# Side-chain replacements in a minibinder against a DUF2513 protein

The starting design is a 67-residue, three-helix minibinder against a DUF2513 domain-containing protein from Bacillota.

Target: MKLNFDRVRFLLLDIEENIPLNHFKEFNSQESEDDVYTLKKLIEAGFINATVSNFMDGNTTIYVKELTYNGHEFLNNIRNPKAVEHTKNVLKEIGSASLQIMSQVASEFMMKQLGL

Starting binder: NILNEEEFEIAMASIKIIQAIERLGANEEVKEKLSKIKKLIRKGELEEALRRAIEVYVEVVEELAKQ

The two are predicted to dock like this:
Amino acid sequence: MKLNFDRVRFLLLDIEENIPLNHFKEFNSQESEDDVYTLKKLIEAGFINATVSNFMDGNTTIYVKELTYNGHEFLNNIRNPKAVEHTKNVLKEIGSASLQIMSQVASEFMMKQLGL
Amino acid sequence: NILNEEEFEIAMASIKIIQAIERLGANEEVKEKLSKIKKLIRKGELEEALRRAIEVYVEVVEELAKQ
């Protein structure tokens, strides 16, 4: 499975917008294996706080609580439509990228836009 | 399926019981019961899911004791 930048951005926005403080949103592999994979990568990157439950039948359930500090910072770097366009163009040139590379590309663009 | 803390604790208790049943060894009949319990959790029927998970756990333990 591969990461999709648009899906990463959508999930981060969904978590920020739709999960109240001290609430948990369920995701499961029966509804979307791609979203579960994406969420697992977001956990590994330290961008979300979540609880993963794997079952012996191969299914996975994830309860997402919130964005972390670093998750908020990353999402802020990819809110701007110009940052999105730039990031997608760079990812096209290099083929595919990890969340680390997506984060780096977006951060460098936003720092340049702010004159930092 | 957005849960508060109390609902989350109930869902996680049910999930931990399901995982314990899996570790004890689930035949096809038990696997089907576990699938239905997971569906109850996804529907937000959390108290029923917990009750069913405990019931299935007891059934599995009792069956093992006969062997």

All structures and outcomes here are computed predictions about the interface, not measurements.

The binder's N-terminal loop runs beside a target strand, with N1 and L3 making backbone hydrogen bonds to target E26 and F24. On helix 1, F8 and M12 rest against target Y63, while I15, I18, Q19 and E22 gather around target F55. From helix 2, K38 forms a salt bridge with target D57.

Each design is made from the best so far, called the template. Residues belong to the binder unless marked as the target's.

## N4H/R42A

With N4H/R42A, binding is expected to fall sharply relative to the template. Loop residue N4 originally lies against target H23, and R42 on helix 2 grazes target E26, N28 and Q30. The variant cannot be placed reliably, so the effects of adding a ring and removing a positive charge remain unresolved.

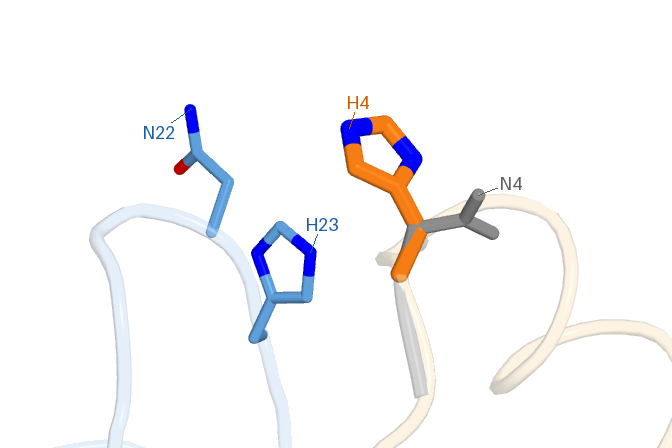
N4H beside target N22 and H23, with the old side chain gray, the new one orange and target residues blue. Only one of the repeated predictions is pictured each time, with dashes for its possible hydrogen bonds; some don't hold up in repeat predictions, and the text doesn't count them.

## I2M/R42L

I2M/R42L versus the template gives the template a large advantage in predicted binding. The branched I2 sits against target H23 and K25, where flexible methionine may fit less well. However, R42 is also replaced again, and no dependable complex emerges to distinguish the two.

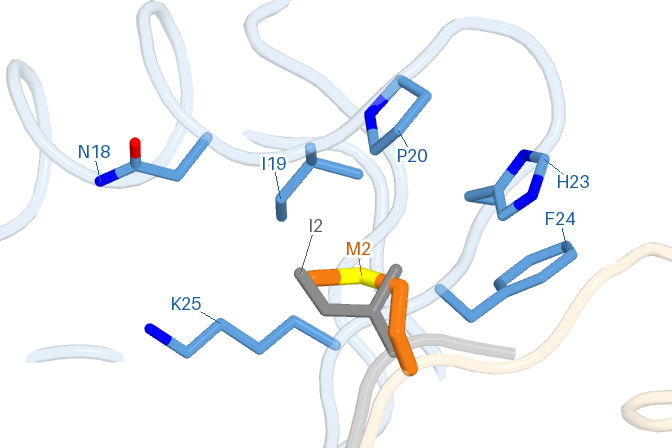
I2M near target P20, H23, F24 and K25.

## N1D/R42P

Compared with the template, N1D/R42P shows a large loss of predicted affinity. The binder's position becomes uncertain. Aspartate would put a negative charge where N1 hydrogen-bonds to acidic target E26, and proline could distort helix 2 as well as removing the arginine.

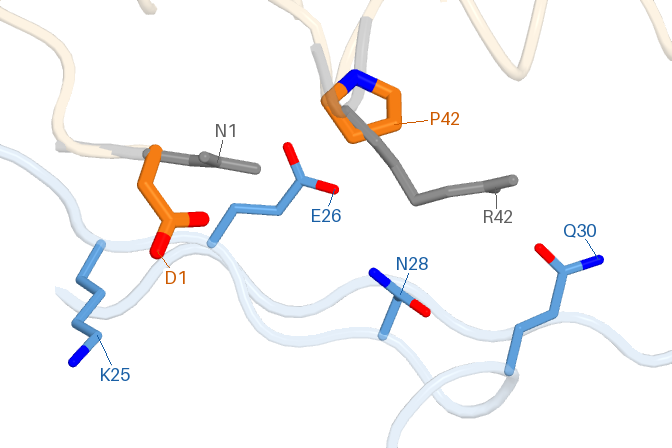
N1D/R42P with target K25, E26, N28 and Q30.

## L3F/F8L

With L3F/F8L, binding is expected to drop far below the template's. F3 keeps the backbone bond to target F24 and the contact with target Y63, and L8 still touches both rings. I15 even gains contact with target Y63, and R42 a hydrogen bond to target Q30. These contacts do not explain the loss, though swapping aromatic and aliphatic shapes may spoil the fit.

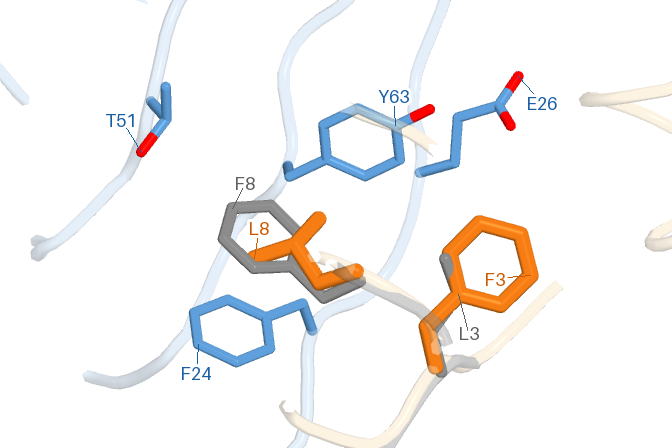
L3F/F8L with target F24, E26, T51 and Y63.

## E22L/K38E

Between E22L/K38E and the template, predicted binding favors the template. L22 still touches target M56 but loses the hydrogen bond to its backbone and the contact with target F55. E38 takes over that bond, yet puts a like charge beside target D57, formerly the lysine's salt-bridge partner.

R42 now pairs with target D57, among other gains, but I18 leaves target F55 and Q19 loses its bond to target N54. Repulsion and these disturbances plausibly outweigh the compensation.

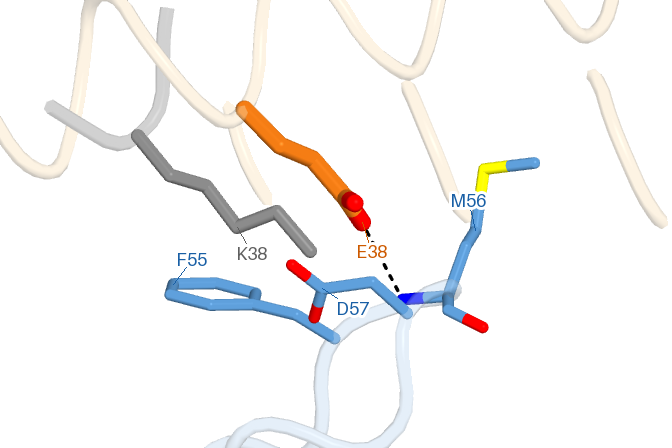
K38E beside target F55, M56 and D57.

## E5D/R42Q

Compared with the template, E5D/R42Q loses much of its modelled affinity. Aspartate shortens a helix 1 side chain that meets target N22, while glutamine keeps position 42 polar but uncharged. Once more no reliable bound arrangement appears, making the loss of R42 the common suspect.

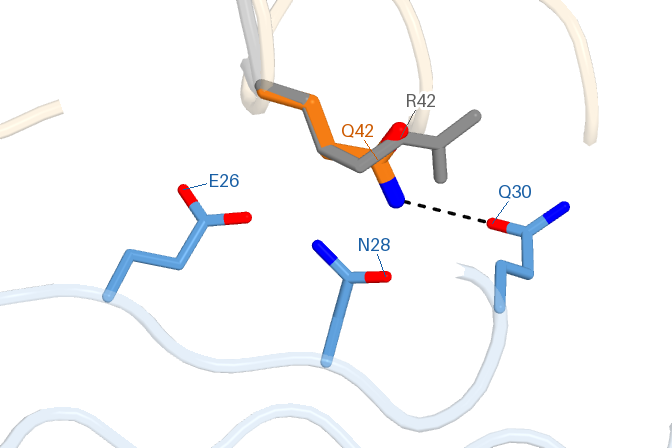
R42Q near target E26, N28 and Q30.

## N27D/G44V

With N27D/G44V, binding is expected to increase, and this design becomes the template. Neither loop position contacts the target consistently before or after, and E5 loosens from target N22. The contacts offer no explanation for the gain, although altered loops might adjust how the helices sit.

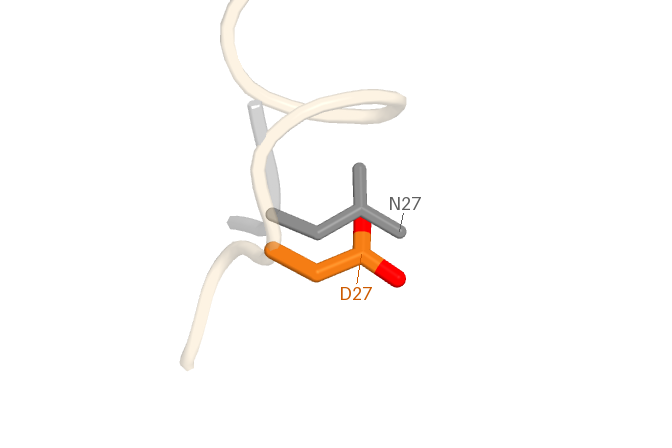
N27D, with no target residue close enough to draw.

## E5A/F8V

E5A/F8V versus the template strongly favors the template in computed binding. Position 5 only brushes target N22 and F24 in either form. V8 still reaches target F24 and Y63, and A11 gains contact with the latter. Valine, like leucine earlier, probably fills this aromatic site less well than phenylalanine.

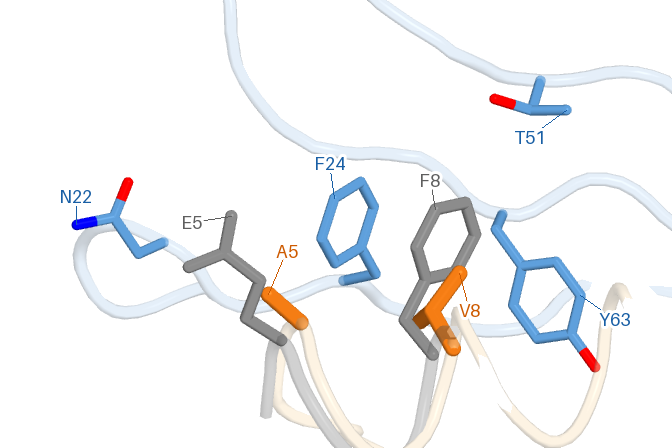
E5A/F8V with target N22, F24, T51 and Y63.

## E6P/K39R

Compared with the template, E6P/K39R shows a loss of predicted affinity. Neither position engages the target steadily with either side chain, though E5 now leans on target F24. Proline might reshape the start of helix 1, but the contacts leave the cause open.

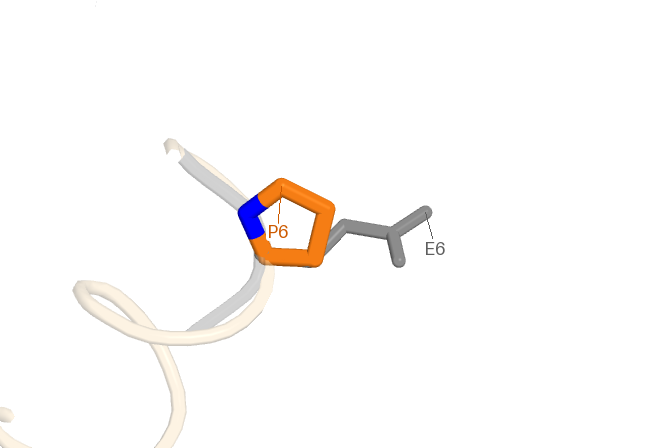
E6P, with no target residue in drawing range.

## E45K/E47N

With E45K/E47N, binding is expected to rise, and both replacements join N27D/G44V in the template. Position 45 lies in the loop before helix 3 and position 47 within that helix, neither with a lasting target contact. E5 regains its contact with target N22. Making the binder less negative may suit a target with acidic residues around the site.

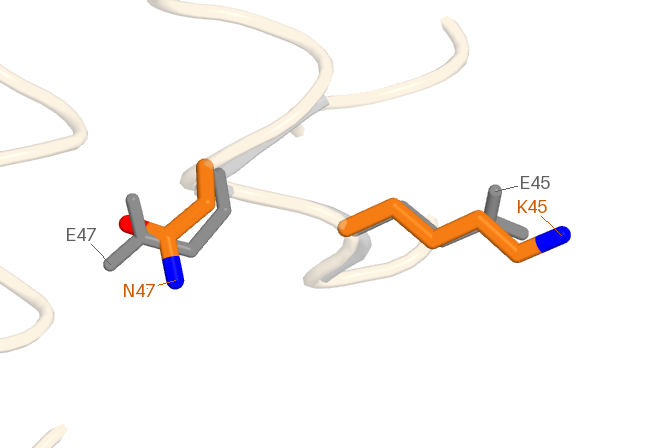
E45K/E47N, with no target residue near enough to show.

## L3D/E5A

Between L3D/E5A and the template, predicted binding favors the template by a wide margin. D3 loses both the backbone bond to target F24 and the contact with target Y63, A5 loses target N22, and the binder docks differently. Burying a carboxylate against an aromatic ring is costly, which may help dislodge the loop.

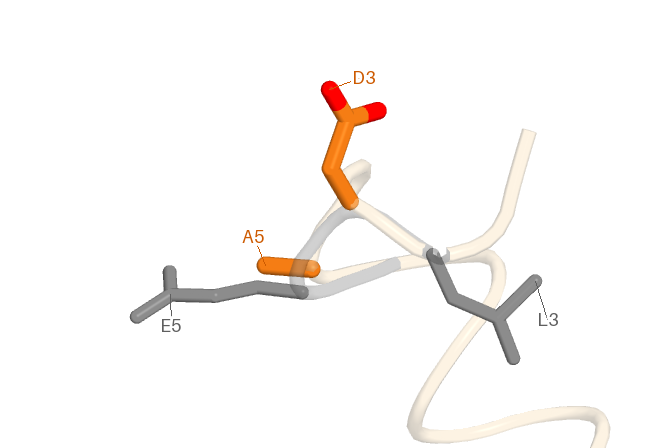
L3D/E5A, with the old binder laid onto the new pose and no target residue close enough to draw.

## N1Q/L3H

Compared with the template, N1Q/L3H shows a steep loss of computed affinity. Both backbone bonds, to target E26 and F24, survive, and H3 still meets target Y63, so the contacts do not account for it. Together with the phenylalanine and aspartate designs, this suggests that leucine's shape and nonpolar surface suit position 3.

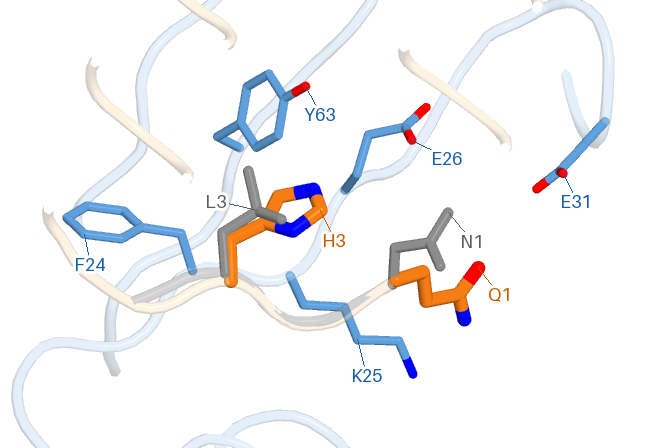
N1Q/L3H near target F24, K25, E26 and Y63.

## N4T/M12T

With N4T/M12T, binding is expected to decrease relative to the template. T4 only skims target H23, and T12 no longer reaches target T51 or Y63. F8 and I15 pick up contacts with those two residues, respectively, but apparently cannot make up for the lost reach of methionine and the looser loop.

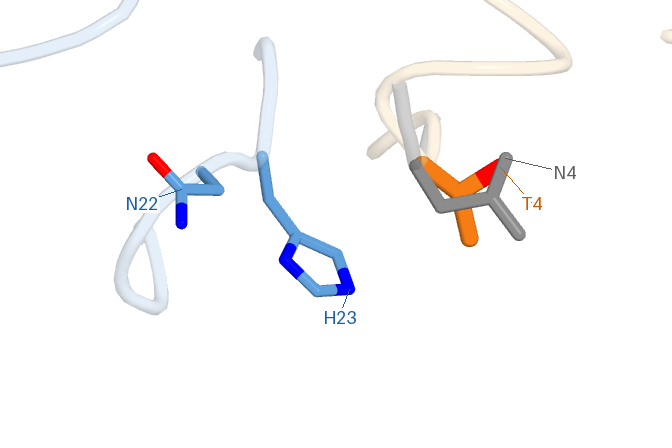
N4T beside target N22 and H23.

## A11W/R42N

A11W/R42N versus the template leaves the template far ahead in predicted binding. In the template, A11 on helix 1 sits at the edge of target Y63, and R42 hydrogen-bonds to target Q30. The variant has no trustworthy placement. Tryptophan may crowd the tyrosine, and asparagine may be too short to stand in for arginine.

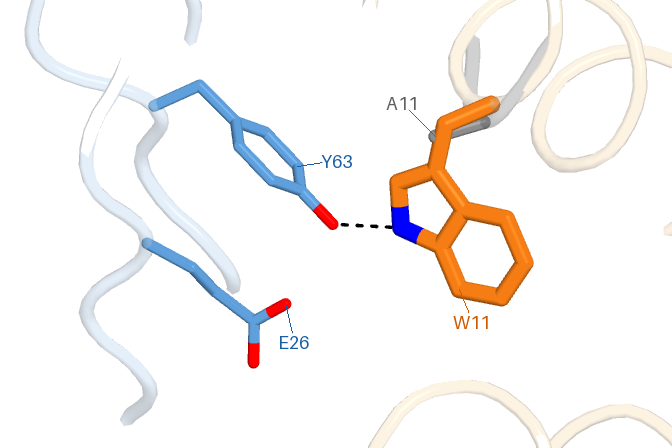
A11W near target E26 and Y63.

## K16N/N47F

Compared with the template, K16N/N47F shows essentially no change in predicted affinity, and neither replacement is kept. Both helical positions remain without steady target partners. R42 loses its hydrogen bond to target Q30, which suggests that this bond alone does not explain the arginine's apparent importance.

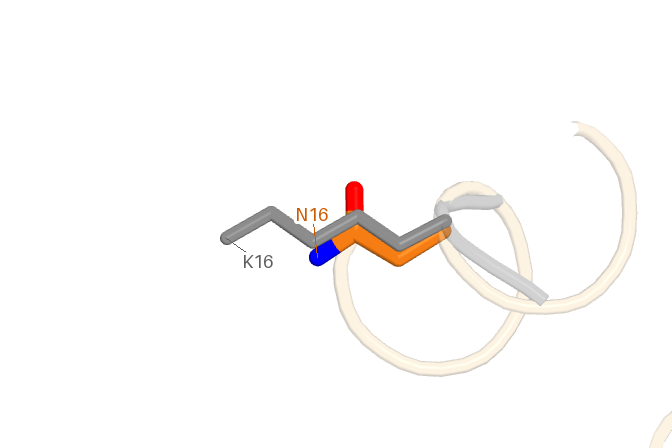
K16N, with no target residue close enough to draw.

## I54M/V56T

With I54M/V56T, binding is expected to fall well below the template's. Neither helix 3 position holds a target contact before or after, yet M12 leaves target T51 and I15 meets target S53. Altered packing within the binder may be shifting helix 1.

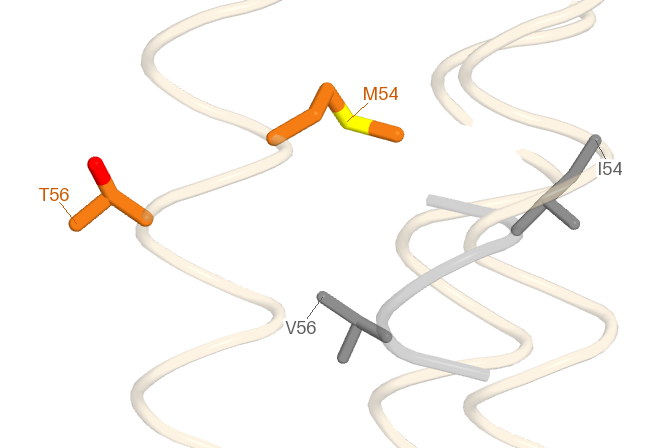
I54M/V56T, with the old binder laid onto the new pose and no target residue in range.

## L24S/A65K

Between L24S/A65K and the template, modelled binding heavily favors the template. These positions, late in helices 1 and 3, have no regular target partners in either design, so contacts do not explain the loss. Replacing leucine with a small polar residue might weaken the bundle.

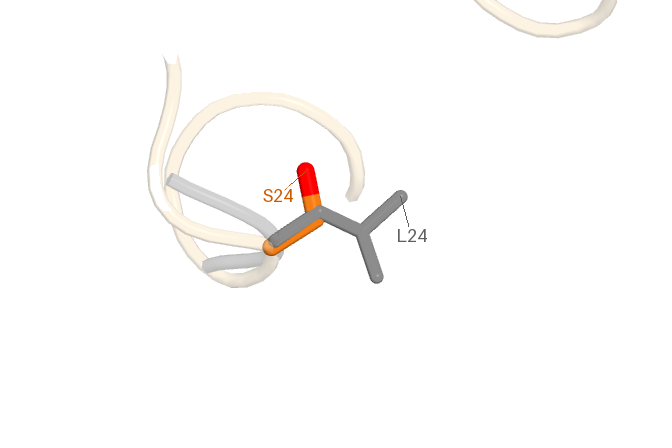
L24S, with no target residue near enough to show.

## E7Q/K16N

Compared with the template, E7Q/K16N shows a gain in predicted affinity, and both replacements are kept. Each exchanges a charge on helix 1 for an amide, without making or breaking a steady target contact. The earlier tie involving K16N points toward E7Q, but that design also carries N47F, so the credit remains uncertain.

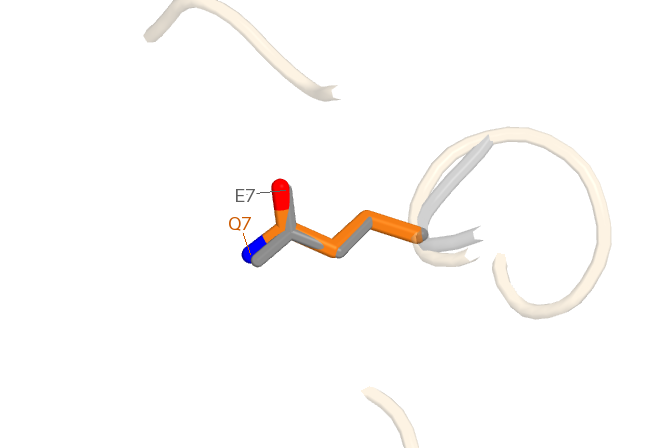
E7Q, with no target residue in drawing range.

## The resulting binder

The best design carries E7Q/K16N/N27D/G44V/E45K/E47N and is predicted to bind far better than the starting design.

Final binder: NILNEEQFEIAMASINIIQAIERLGADEEVKEKLSKIKKLIRKVKLNEALRRAIEVYVEVVEELAKQ

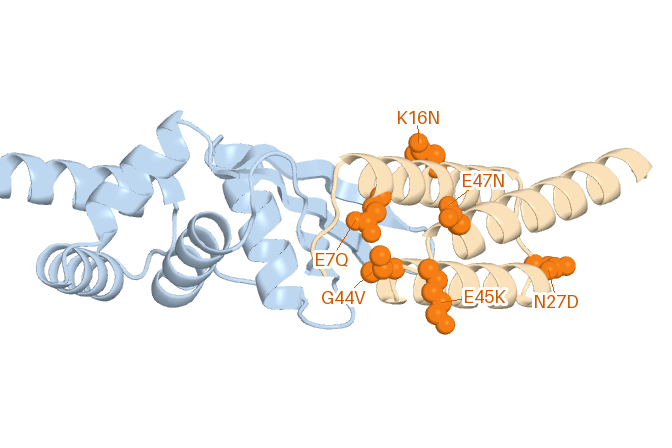
The final complex, with the target pale blue, the binder pale orange and side chains that differ from the start as orange spheres.

## What this target wants

The predictions favor an N-terminal loop whose backbone pairs with target F24 and E26, with I2 and N4 against target H23. Around target Y63, they favor leucine at 3, phenylalanine at 8, a small residue at 11 and a long nonpolar one at 12. Target F55 is covered by nonpolar I15 and I18 and by Q19 and E22, which also hydrogen-bond to the target backbone. On helix 2, they favor lysine at 38 facing target D57 and arginine at 42 near target Q30. Because the replacements come in pairs, each preference is an inference.

The predictions argue against replacing R42, shrinking F8 or M12, putting an acid at 3 or 38, or disturbing the bundle's nonpolar residues. All the predicted gains come from positions without steady target contact, through loop changes and a net reduction in negative charge, with the interface side chains preserved.